# Designing an antibody Fv against an HTH domain-containing protein from Chloroflexota

Target sequence: MFGNKQRKQERLQEIAEVLQQHEAISQAALARQLQMNRATLHKDLADLEKAGILLAEDDAGRLSLFSWRRRR

Starting heavy (HC) and light (LC) chains, each numbered sequentially: VH: EVKLQESGGGLVQPGGSMKLSCVASGFDFGDYVMSWVRQSPEKGLEWVAEIFVQFLNYATHYAESVKGKFIISRDDSKSRLYLQMNSLRAEDTGIYYCVLLTADKGWQFYWGQGTSVTVSS VL: DIQLTQSPAFMAASPGEKVTITCSVSSSVRTKFFHWYQQKSETSPKPWIYGASNLASGVPVRFSGSGSGTSYSLTISSMEAEDAATYYCQQIYDGLWTFGGGTKLEIK

Structure prediction before any mutation:
């Protein structure tokens, strides 16, 4: 129905939204919350950074959006 | 080949307004976060603003020094980035660059050649 | 509020001399987000070293970068006339881009 690009963009948007809801989240927990396999998530995270949407990783390997934050 | 070309700079009086434009080619413009960076002798290189892609609702972020004065925007159908600058002051004088940062094939930083903005009475 | 302090602000070197430029960062950052630029008069900055130690395309192998945490350096093993330029360090922290004040390097 829709093109593959639009479906990928919707998935990237969902990933970014979940990342914005957490101060930090493991890649495993992120995959569980999104109901995604880990390999697909890994590639999608790289595609976010390719687009300039940067990710931070803490010492435990947990992810966050590299933040300009003033959350509200 | 990635190309970025800025235009719209010039001389403006304090309190005035000016709109910068950047035309992009050689990549799928709508898929990338775009930024403005400026350079002046007194403050050096200074990040100004960024604008995200459509699937992130074109979210924008600004340096504190320009918040409330500048408005970044984009037109993906024309592959153009814009910077509306209002309430200009002498400290806004500088060369304004359109910048693409991507992590594709390592960290790739593409800068235009810049457009000069002078705020002077 | 991250501050980058480059040292020295100005330096001259003879052909063949080893050159080291430093950049101190007020809070520890990941090397992935630390970069160097070269800028010659009246041109835009060029990406030079990214992720602290990776040479950008076309950068001569006499350049190298090193460092981690709060201390970073750019080294030229043997100065050449074409290396005369201003060098800027940069980091991206918390989504903000911050640049050092620059090191102007001249040839003697």
């Amino acid at each position: 129905m829709f093109g593959n690009k639009q479906r990928k963009q919707e998935r990237l948007q969902e990933i970014a939204e979940v990342l914005q809801q957490h101060e930090a989240i493991s890649q495993a927990a992120l995959a569980r919350q999104l109901q995604m396999n880990r390999a697909t998530l890994h590639k999608d995270l790289a595609d976010l950074e390719k687009a300039g949407i940067l990710l931070a990783e803490d010492d435990a390997g947990r992810l966050s959006l590299f933040s300009w934050r003033r959350r509200r | 080949e990635v190309k970025l070309q800025e235009s719209g700079g010039g001389l403006v009086q304090p309190g005035g307004s000016m709109k910068l434009s950047c035309v992009a080619s050689g990549f799928d413009f709508g898929d990338y976060v775009m930024s403005w960076v400026r350079q002046s002798p007194e403050k050096g290189l200074e990040w100004v603003a960024e604008i995200f892609v459509q699937f992130l609702n074109y979210a924008t972020h600004y340096a504190e020094s320009v918040k409330g004065k500048f408005i970044i925007s984009r037109d993906d159908s024309k592959s153009r980035l814009y910077l509306q600058m209002n309430s200009l002051r002498a400290e806004d004088t500088g060369i304004y660059y359109c910048v693409l940062l991507t992590a594709d094939k390592g960290w790739q930083f593409y800068w235009g050649q810049g457009t000069s903005v002078t705020v002077s009475s | 509020d991250i501050q980058l302090t480059q040292s020295p602000a100005f330096m001259a070197a003879s052909p063949g001399e080893k050159v080291t430029i430093t950049c101190s960062v007020s809070s520890s950052v990941r090397t992935k987000f630390f970069h160097w630029y070269q800028q010659k008069s009246e041109t835009s900055p060029k990406p030079w070293i990214y992720g602290a130690s990776n040479l950008a395309s076309g950068v001569p192998v006499r350049f190298s970068g090193s460092g981690s945490g709060t201390s970073y350096s750019l080294t030229i093993s043997s100065m050449e006339a074409e290396d005369a330029a201003t060098y800027y360090c940069q980091q991206i922290y918390d989504g903000l881009w911050t640049f050092g004040g620059g090191t102007k390097l001249e040839i003697k």

Every structure and binding outcome here is a computational prediction, and none comes from an experiment.

## The HC loops and LC CDR3

What do HC Val33Phe in CDR1 and HC Phe55Thr in CDR2 do to the starting design?

Result: The variant shows a predicted loss, and the starting design remains the reference, the best so far. There, HC Val33 forms a backbone hydrogen bond with target Ala51 and rests on Gly52, while HC Phe55 lies against target Leu12, Gln13, Leu48 and Ile53. The variant cannot be placed reliably, so crowding at 33 and lost hydrophobic contact at 55 are only possible explanations.

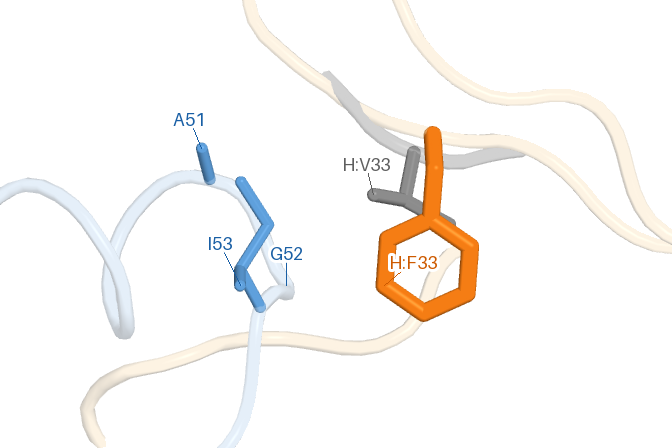
HC Val33Phe is laid onto the earlier pose near target Ala51, Gly52 and Ile53, with the old side chain gray, the new one orange and the target blue. The close-ups each come from a single predicted structure, whose polar contacts are dashed; some don't hold up in repeat predictions, and the text doesn't count them.

How does HC CDR3 respond to Ala103Tyr and Asp104Asn?

Result: Predicted binding is about the same, and neither substitution is kept. HC Tyr103 touches target Glu49 as alanine does and adds backbone hydrogen bonds with Glu49 and Lys50. HC Asn104 still lies against target Lys50. Extra hydrogen bonds need not improve a design.

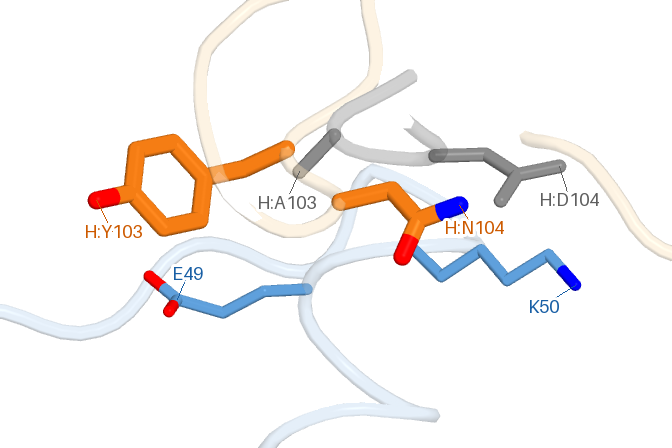
HC Ala103Tyr and Asp104Asn appear beside target Glu49 and Lys50.

What follows from HC Gln108Phe and LC Asp94Asn, one in each CDR3?

Result: There is no clear predicted change, so the reference stands. HC position 108 has no lasting target contact with either side chain. LC Asp94 grazes target Phe66 and Trp68, and asparagine extends that faint contact to Ser67 and Arg69. Both positions look peripheral here.

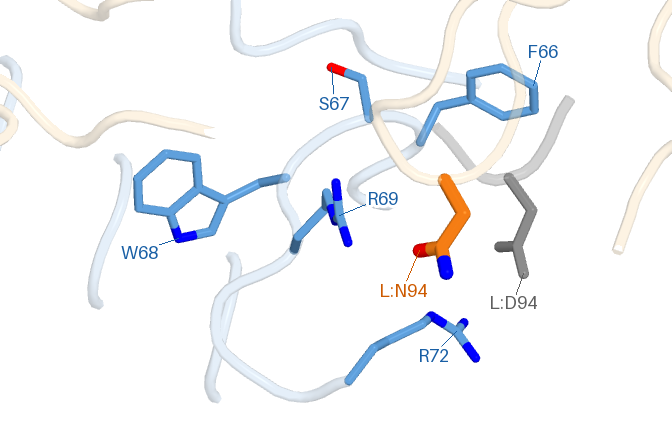
LC Asp94Asn is shown with target Phe66, Ser67, Trp68, Arg69 and Arg72.

What happens with HC Phe55Leu and HC Leu101Ile?

Result: A large predicted loss rules the pair out. No dependable pose emerges, although both substitutions preserve hydrophobicity. In the reference, HC Leu101 in CDR3 only brushes target Gly52 and Leu54, whereas HC Phe55 spans several residues. Leucine may be unable to cover the same surface as the ring.

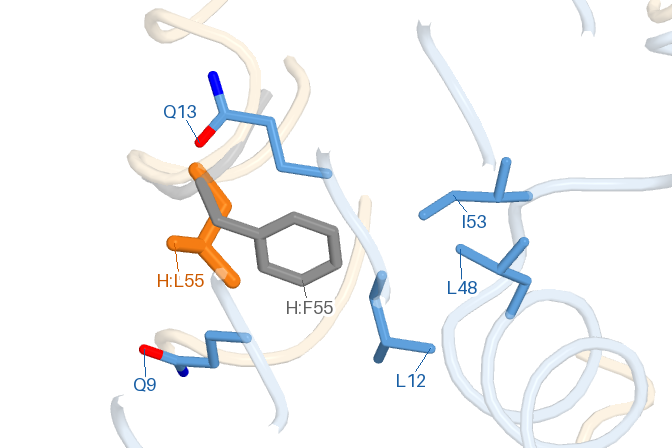
HC Phe55Leu is laid onto the earlier pose among target Gln9, Leu12, Gln13, Leu48 and Ile53.

## HC CDR3 and the target's C-terminal tail

How do the CDR3 substitutions HC Thr102His and LC Gly95Phe fare?

Result: They bring a predicted gain and form the new reference. Histidine gives up the hydrogen bond from HC Thr102 to the target's Lys50 backbone. LC Gly95 hardly reaches the target, but phenylalanine settles against its Ser67, Arg69 and Arg70. Aromatic rings pair well with arginine, which may explain the gain, though the pose also shifts.

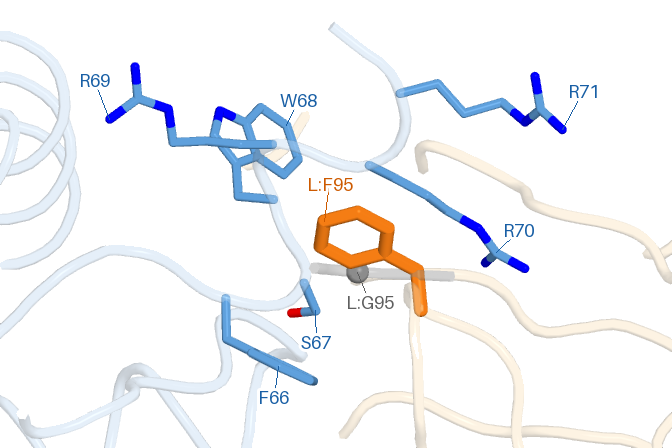
LC Gly95Phe is shown beside target residues Phe66 through Arg71.

What comes of the reversal HC His102Thr together with HC Ala103Val?

Result: Another predicted gain follows, and both are carried forward with LC Phe95. HC Thr102 recovers the hydrogen bond to target Lys50. Where alanine only skims that lysine, HC Val103 packs against target Glu49 and makes backbone hydrogen bonds with both residues. The two branched side chains may help seat the loop at the end of this helix.

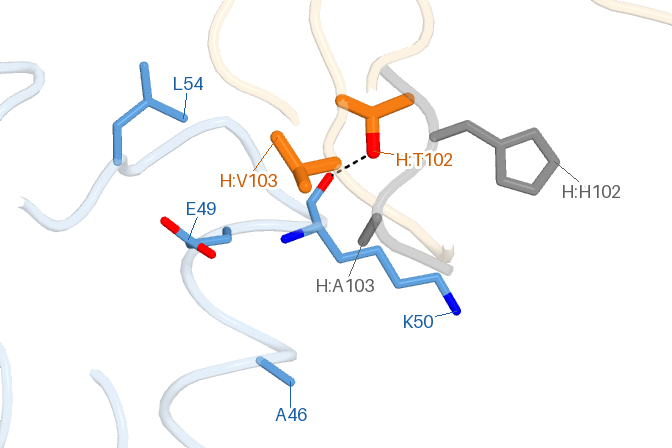
HC His102Thr and Ala103Val appear with target Ala46, Glu49, Lys50 and Leu54.

What is the effect of HC Glu50Asp in CDR2 with HC Trp107Phe in CDR3?

Result: The outcome is a predicted loss, and both are dropped. Shortening HC Glu50 removes a marginal contact with target Ser67. HC Phe107 still meets target Leu54, though its smaller ring may cover it less well than tryptophan. HC Phe55 also loses contact with target Ile53.

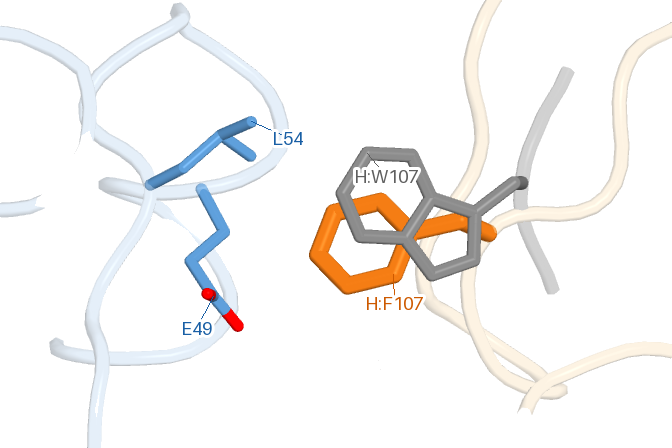
HC Trp107Phe is shown near target Glu49 and Leu54.

## Around target Ile53 and Glu49

What do HC Leu56Phe in CDR2 and LC Phe95Val produce?

Result: They produce a large predicted loss and are set aside. HC Leu56 rests on target Ile53, while phenylalanine also reaches Leu48, Ala51 and Trp68. LC Val95 touches target Ser67 in place of the ring's contact, by now with Arg71. The pose moves, and HC Asp28 loses its salt bridge to target Lys5.

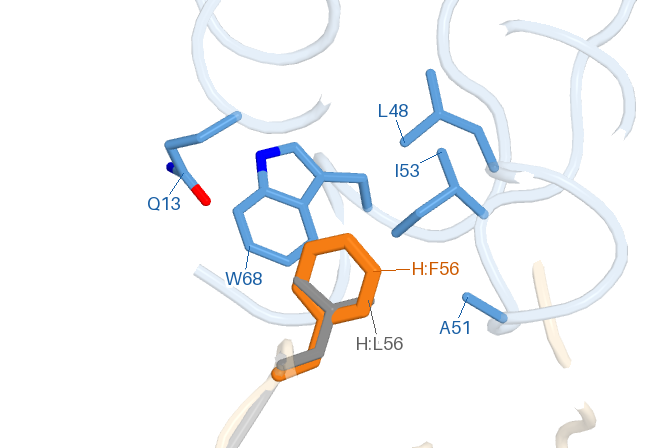
HC Leu56Phe is shown with target Gln13, Leu48, Ala51, Ile53 and Trp68, the old binder laid onto the new pose.

What if HC Leu56Phe is paired with LC Tyr93Leu instead?

Result: Again the predicted loss is large, leaving the reference in place. LC position 93 only grazes target Phe66 either way. HC Phe56 contacts target Ala51 and Ile53, the pose shifts, and both HC Asp28 and Asp31 lose their salt bridges to target Lys5. The shared ring at 56 is the likeliest cause, perhaps because its bulk displaces the binder.

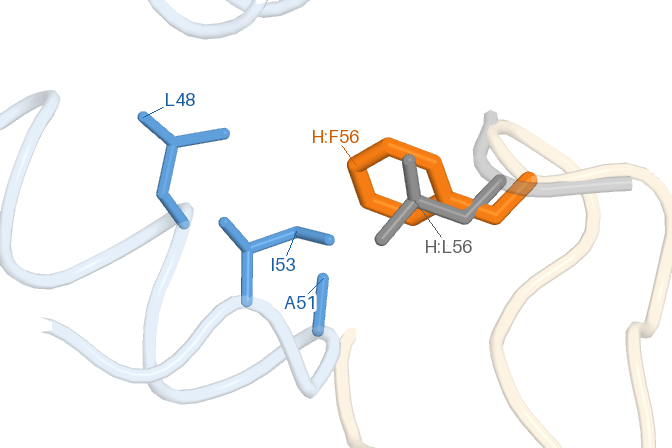
HC Leu56Phe appears near target Leu48, Ala51 and Ile53, the old binder laid onto the new pose.

How does the design take HC Val103Gln and LC Phe95Gly?

Result: This variant suffers a large predicted loss and is not retained. HC Gln103 has only fleeting contact with target Glu49 and Lys50, without valine's backbone hydrogen bonds. LC Gly95 gives up the packing on target Arg71. Two separate contacts weaken together, so their shares are unknown.

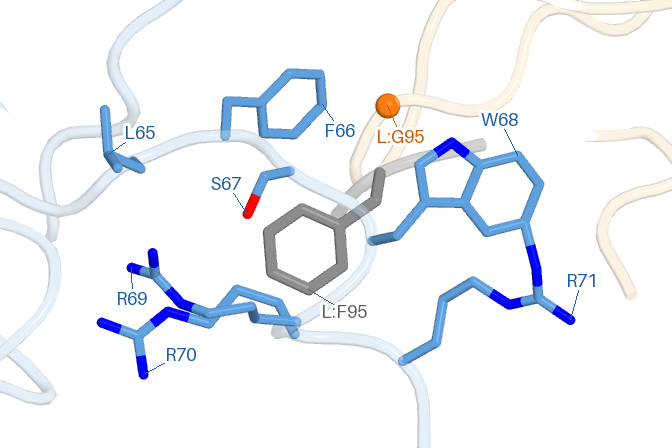
LC Phe95Gly is shown alongside target residues Leu65 through Arg71.

Where do HC Phe55Asn and LC Lys32Phe in CDR1 lead?

Result: They lead to a large predicted loss, and neither is adopted. The variant has no trustworthy pose. Small, polar asparagine seems ill suited to the patch of target Leu12, Leu48 and Ile53, and phenylalanine cannot make the salt bridge that LC Lys32 forms with target Glu49.

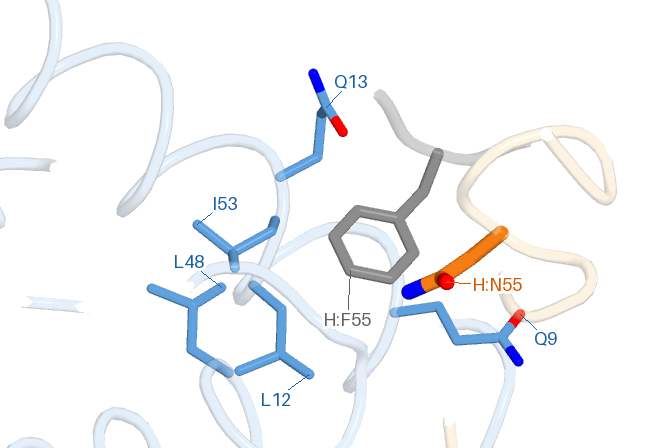
HC Phe55Asn appears with target Gln9, Leu12, Gln13, Leu48 and Ile53.

## The end of the target helix and the following strand

What changes with HC Val103Tyr and LC Arg30His in CDR1?

Result: Predicted binding holds roughly level, and the reference is retained. HC Tyr103 packs on target Glu49 but lacks valine's backbone hydrogen bonds. LC His30 loses arginine's hydrogen bond to the target's Glu57 backbone and its salt bridge with Asp59. Both salt bridges to target Lys5 also disappear. The contacts do not explain why this costs so little.

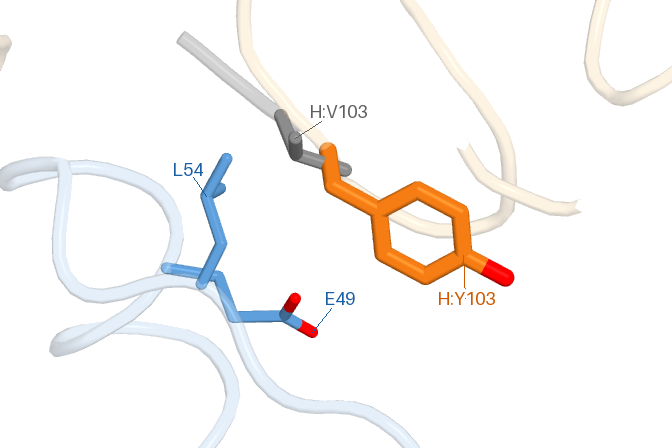
HC Val103Tyr is shown beside target Glu49 and Leu54.

And when HC Val103Tyr is combined with HC Leu101Ala?

Result: This pairing gives a predicted loss and is discarded. HC Tyr103 keeps valine's packing and backbone bonds this time, while HC Ala101 loses leucine's light contact with target Leu54. Since tyrosine is tolerated in other variants, suspicion falls on alanine, which may leave a gap or support the loop less well.

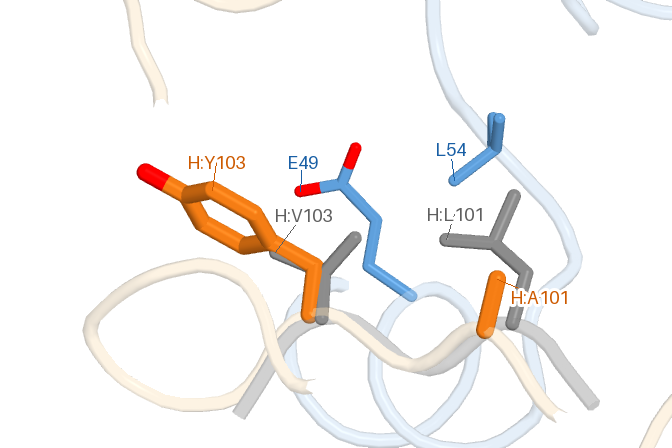
HC Val103Tyr and Leu101Ala appear near target Glu49 and Leu54.

What do the CDR1 substitutions HC Tyr32His and LC Arg30Glu bring?

Result: A predicted gain makes this variant the reference. HC Tyr32 packs against target Lys50 and Ala51, whereas histidine hydrogen-bonds to the Lys50 backbone, a plausible fit for exposed carbonyls at a helix end. LC Glu30 keeps the bond to the target's Glu57 backbone but loses the Asp59 salt bridge. An acid beside this acidic stretch is no obvious help, and the two effects cannot be separated.

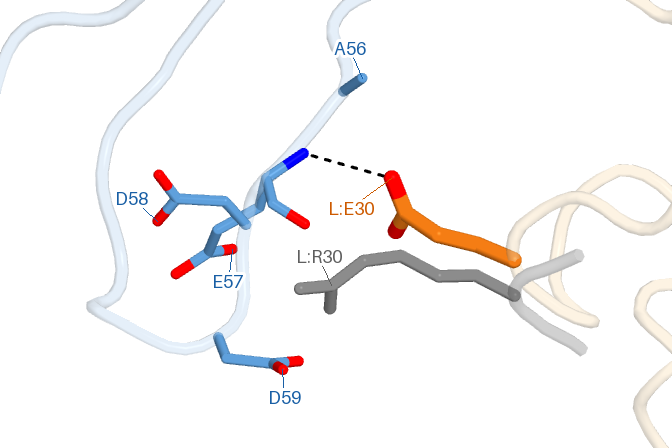
LC Arg30Glu is shown with target Ala56, Glu57, Asp58 and Asp59.

How do HC Leu101Tyr and LC Tyr93Phe compare with that reference?

Result: They register a predicted loss and go no further. HC Leu101 now packs on target Leu54, as does tyrosine, and LC position 93 remains marginal. However, HC His32 loses its hydrogen bond, and the backbone bond of HC Val33 moves from target Ala51 to Lys50. The larger side chain may nudge CDR1 aside.

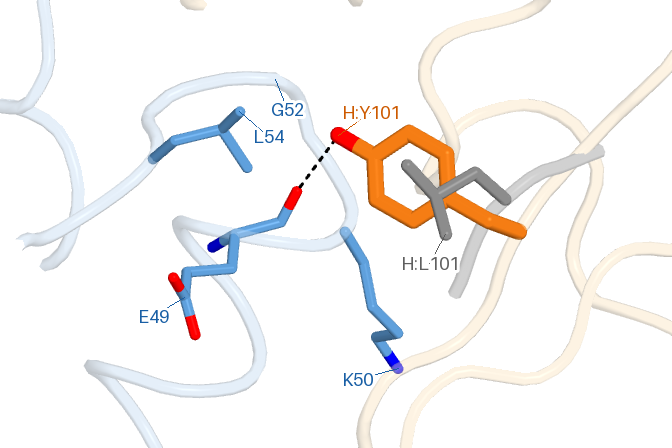
HC Leu101Tyr appears with target Glu49, Lys50, Gly52 and Leu54, the old binder laid onto the new pose.

What is the outcome of HC Val33Leu with LC Phe95Gly?

Result: The reference stays, as the pair shows a predicted loss. HC Leu33 still rests on target Gly52 but bonds to the backbone of Lys50 instead of Ala51, and HC His32 loses its hydrogen bond. LC position 95 only brushes target Phe66 and Ser67 before and after, so the clearer disturbance is in HC CDR1.

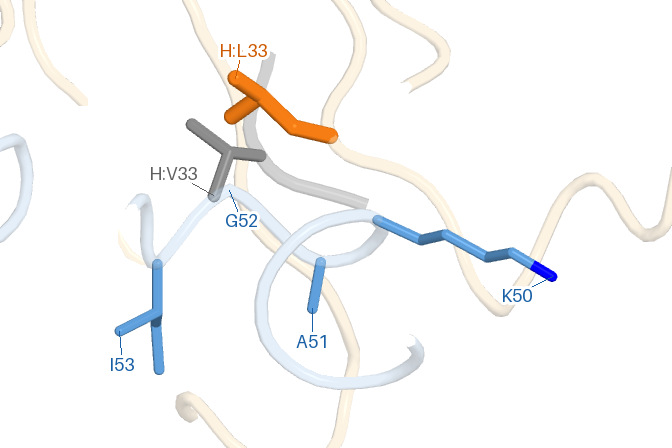
HC Val33Leu is shown near target Lys50, Ala51, Gly52 and Ile53.

What happens when HC Leu101Tyr accompanies LC Leu96Arg in CDR3?

Result: A predicted loss means neither is kept. LC position 96 has no steady target contact in either form. HC Tyr101 packs on target Leu54 and adds a hydrogen bond to the Glu49 backbone, yet HC His32 and Val33 rearrange just as in the other Tyr101 variant. The repetition suggests that tyrosine is too bulky here.

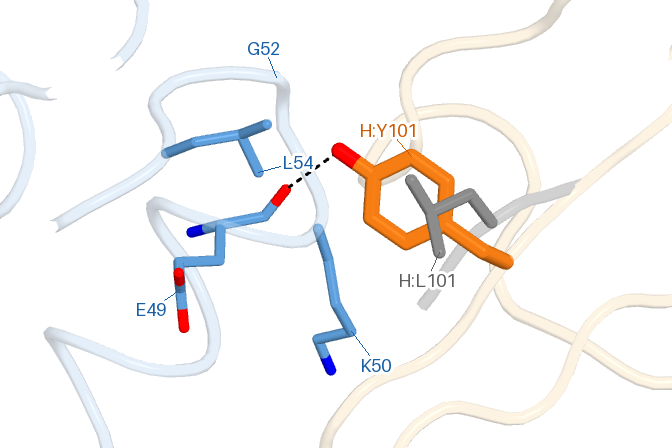
HC Leu101Tyr is drawn with target Glu49, Lys50, Gly52 and Leu54, the old binder laid onto the new pose.

## What the target wants from a binder

The best design carries HC Tyr32His, HC Ala103Val, LC Arg30Glu and LC Gly95Phe. It shows a large predicted gain over the start, with a confidently modelled interface.

Final sequences: VH: EVKLQESGGGLVQPGGSMKLSCVASGFDFGDHVMSWVRQSPEKGLEWVAEIFVQFLNYATHYAESVKGKFIISRDDSKSRLYLQMNSLRAEDTGIYYCVLLTVDKGWQFYWGQGTSVTVSS VL: DIQLTQSPAFMAASPGEKVTITCSVSSSVETKFFHWYQQKSETSPKPWIYGASNLASGVPVRFSGSGSGTSYSLTISSMEAEDAATYYCQQIYDFLWTFGGGTKLEIK

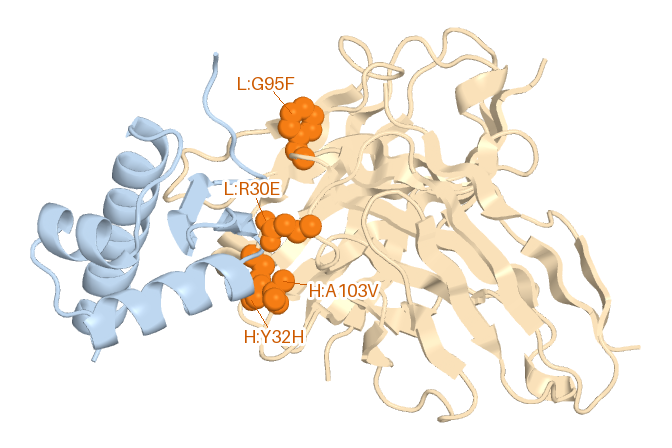
The final complex has the target in pale blue, the binder in pale orange and the side chains that differ from the start as orange spheres.

At target Glu49 to Gly52, the predictions favor backbone hydrogen bonds made by HC His32, Val33, Thr102 and Val103. Tyrosine can be tolerated at HC 103, but variants with glutamine there, or larger residues at HC 33, fare worse.

The hydrophobic surfaces appear to need closely sized partners. HC Phe55 covers target Leu12, Leu48 and Ile53, and every variant replacing it loses a reliable pose. HC Phe52 and Leu56 meet target Ile53 and Trp68, HC Leu101 and Trp107 cover target Leu54, and LC Phe33 and Ile92 contact target Leu54 and Phe66. The predictions discourage a ring at HC 56, a smaller ring at HC 107, and alanine, isoleucine or tyrosine at HC 101.

At the rim, HC Asp31 and LC Asp94 pair with target Lys5 and Arg69, while LC Glu30 and Lys32 bond to the backbone of target Glu57 and Leu55. Phenylalanine seems preferable at LC 95, although its contacts vary. Because substitutions come in pairs, these preferences remain inferences. Overall, the predictions favor side chains that fit the existing pose over larger ones that add contacts while displacing their neighbours.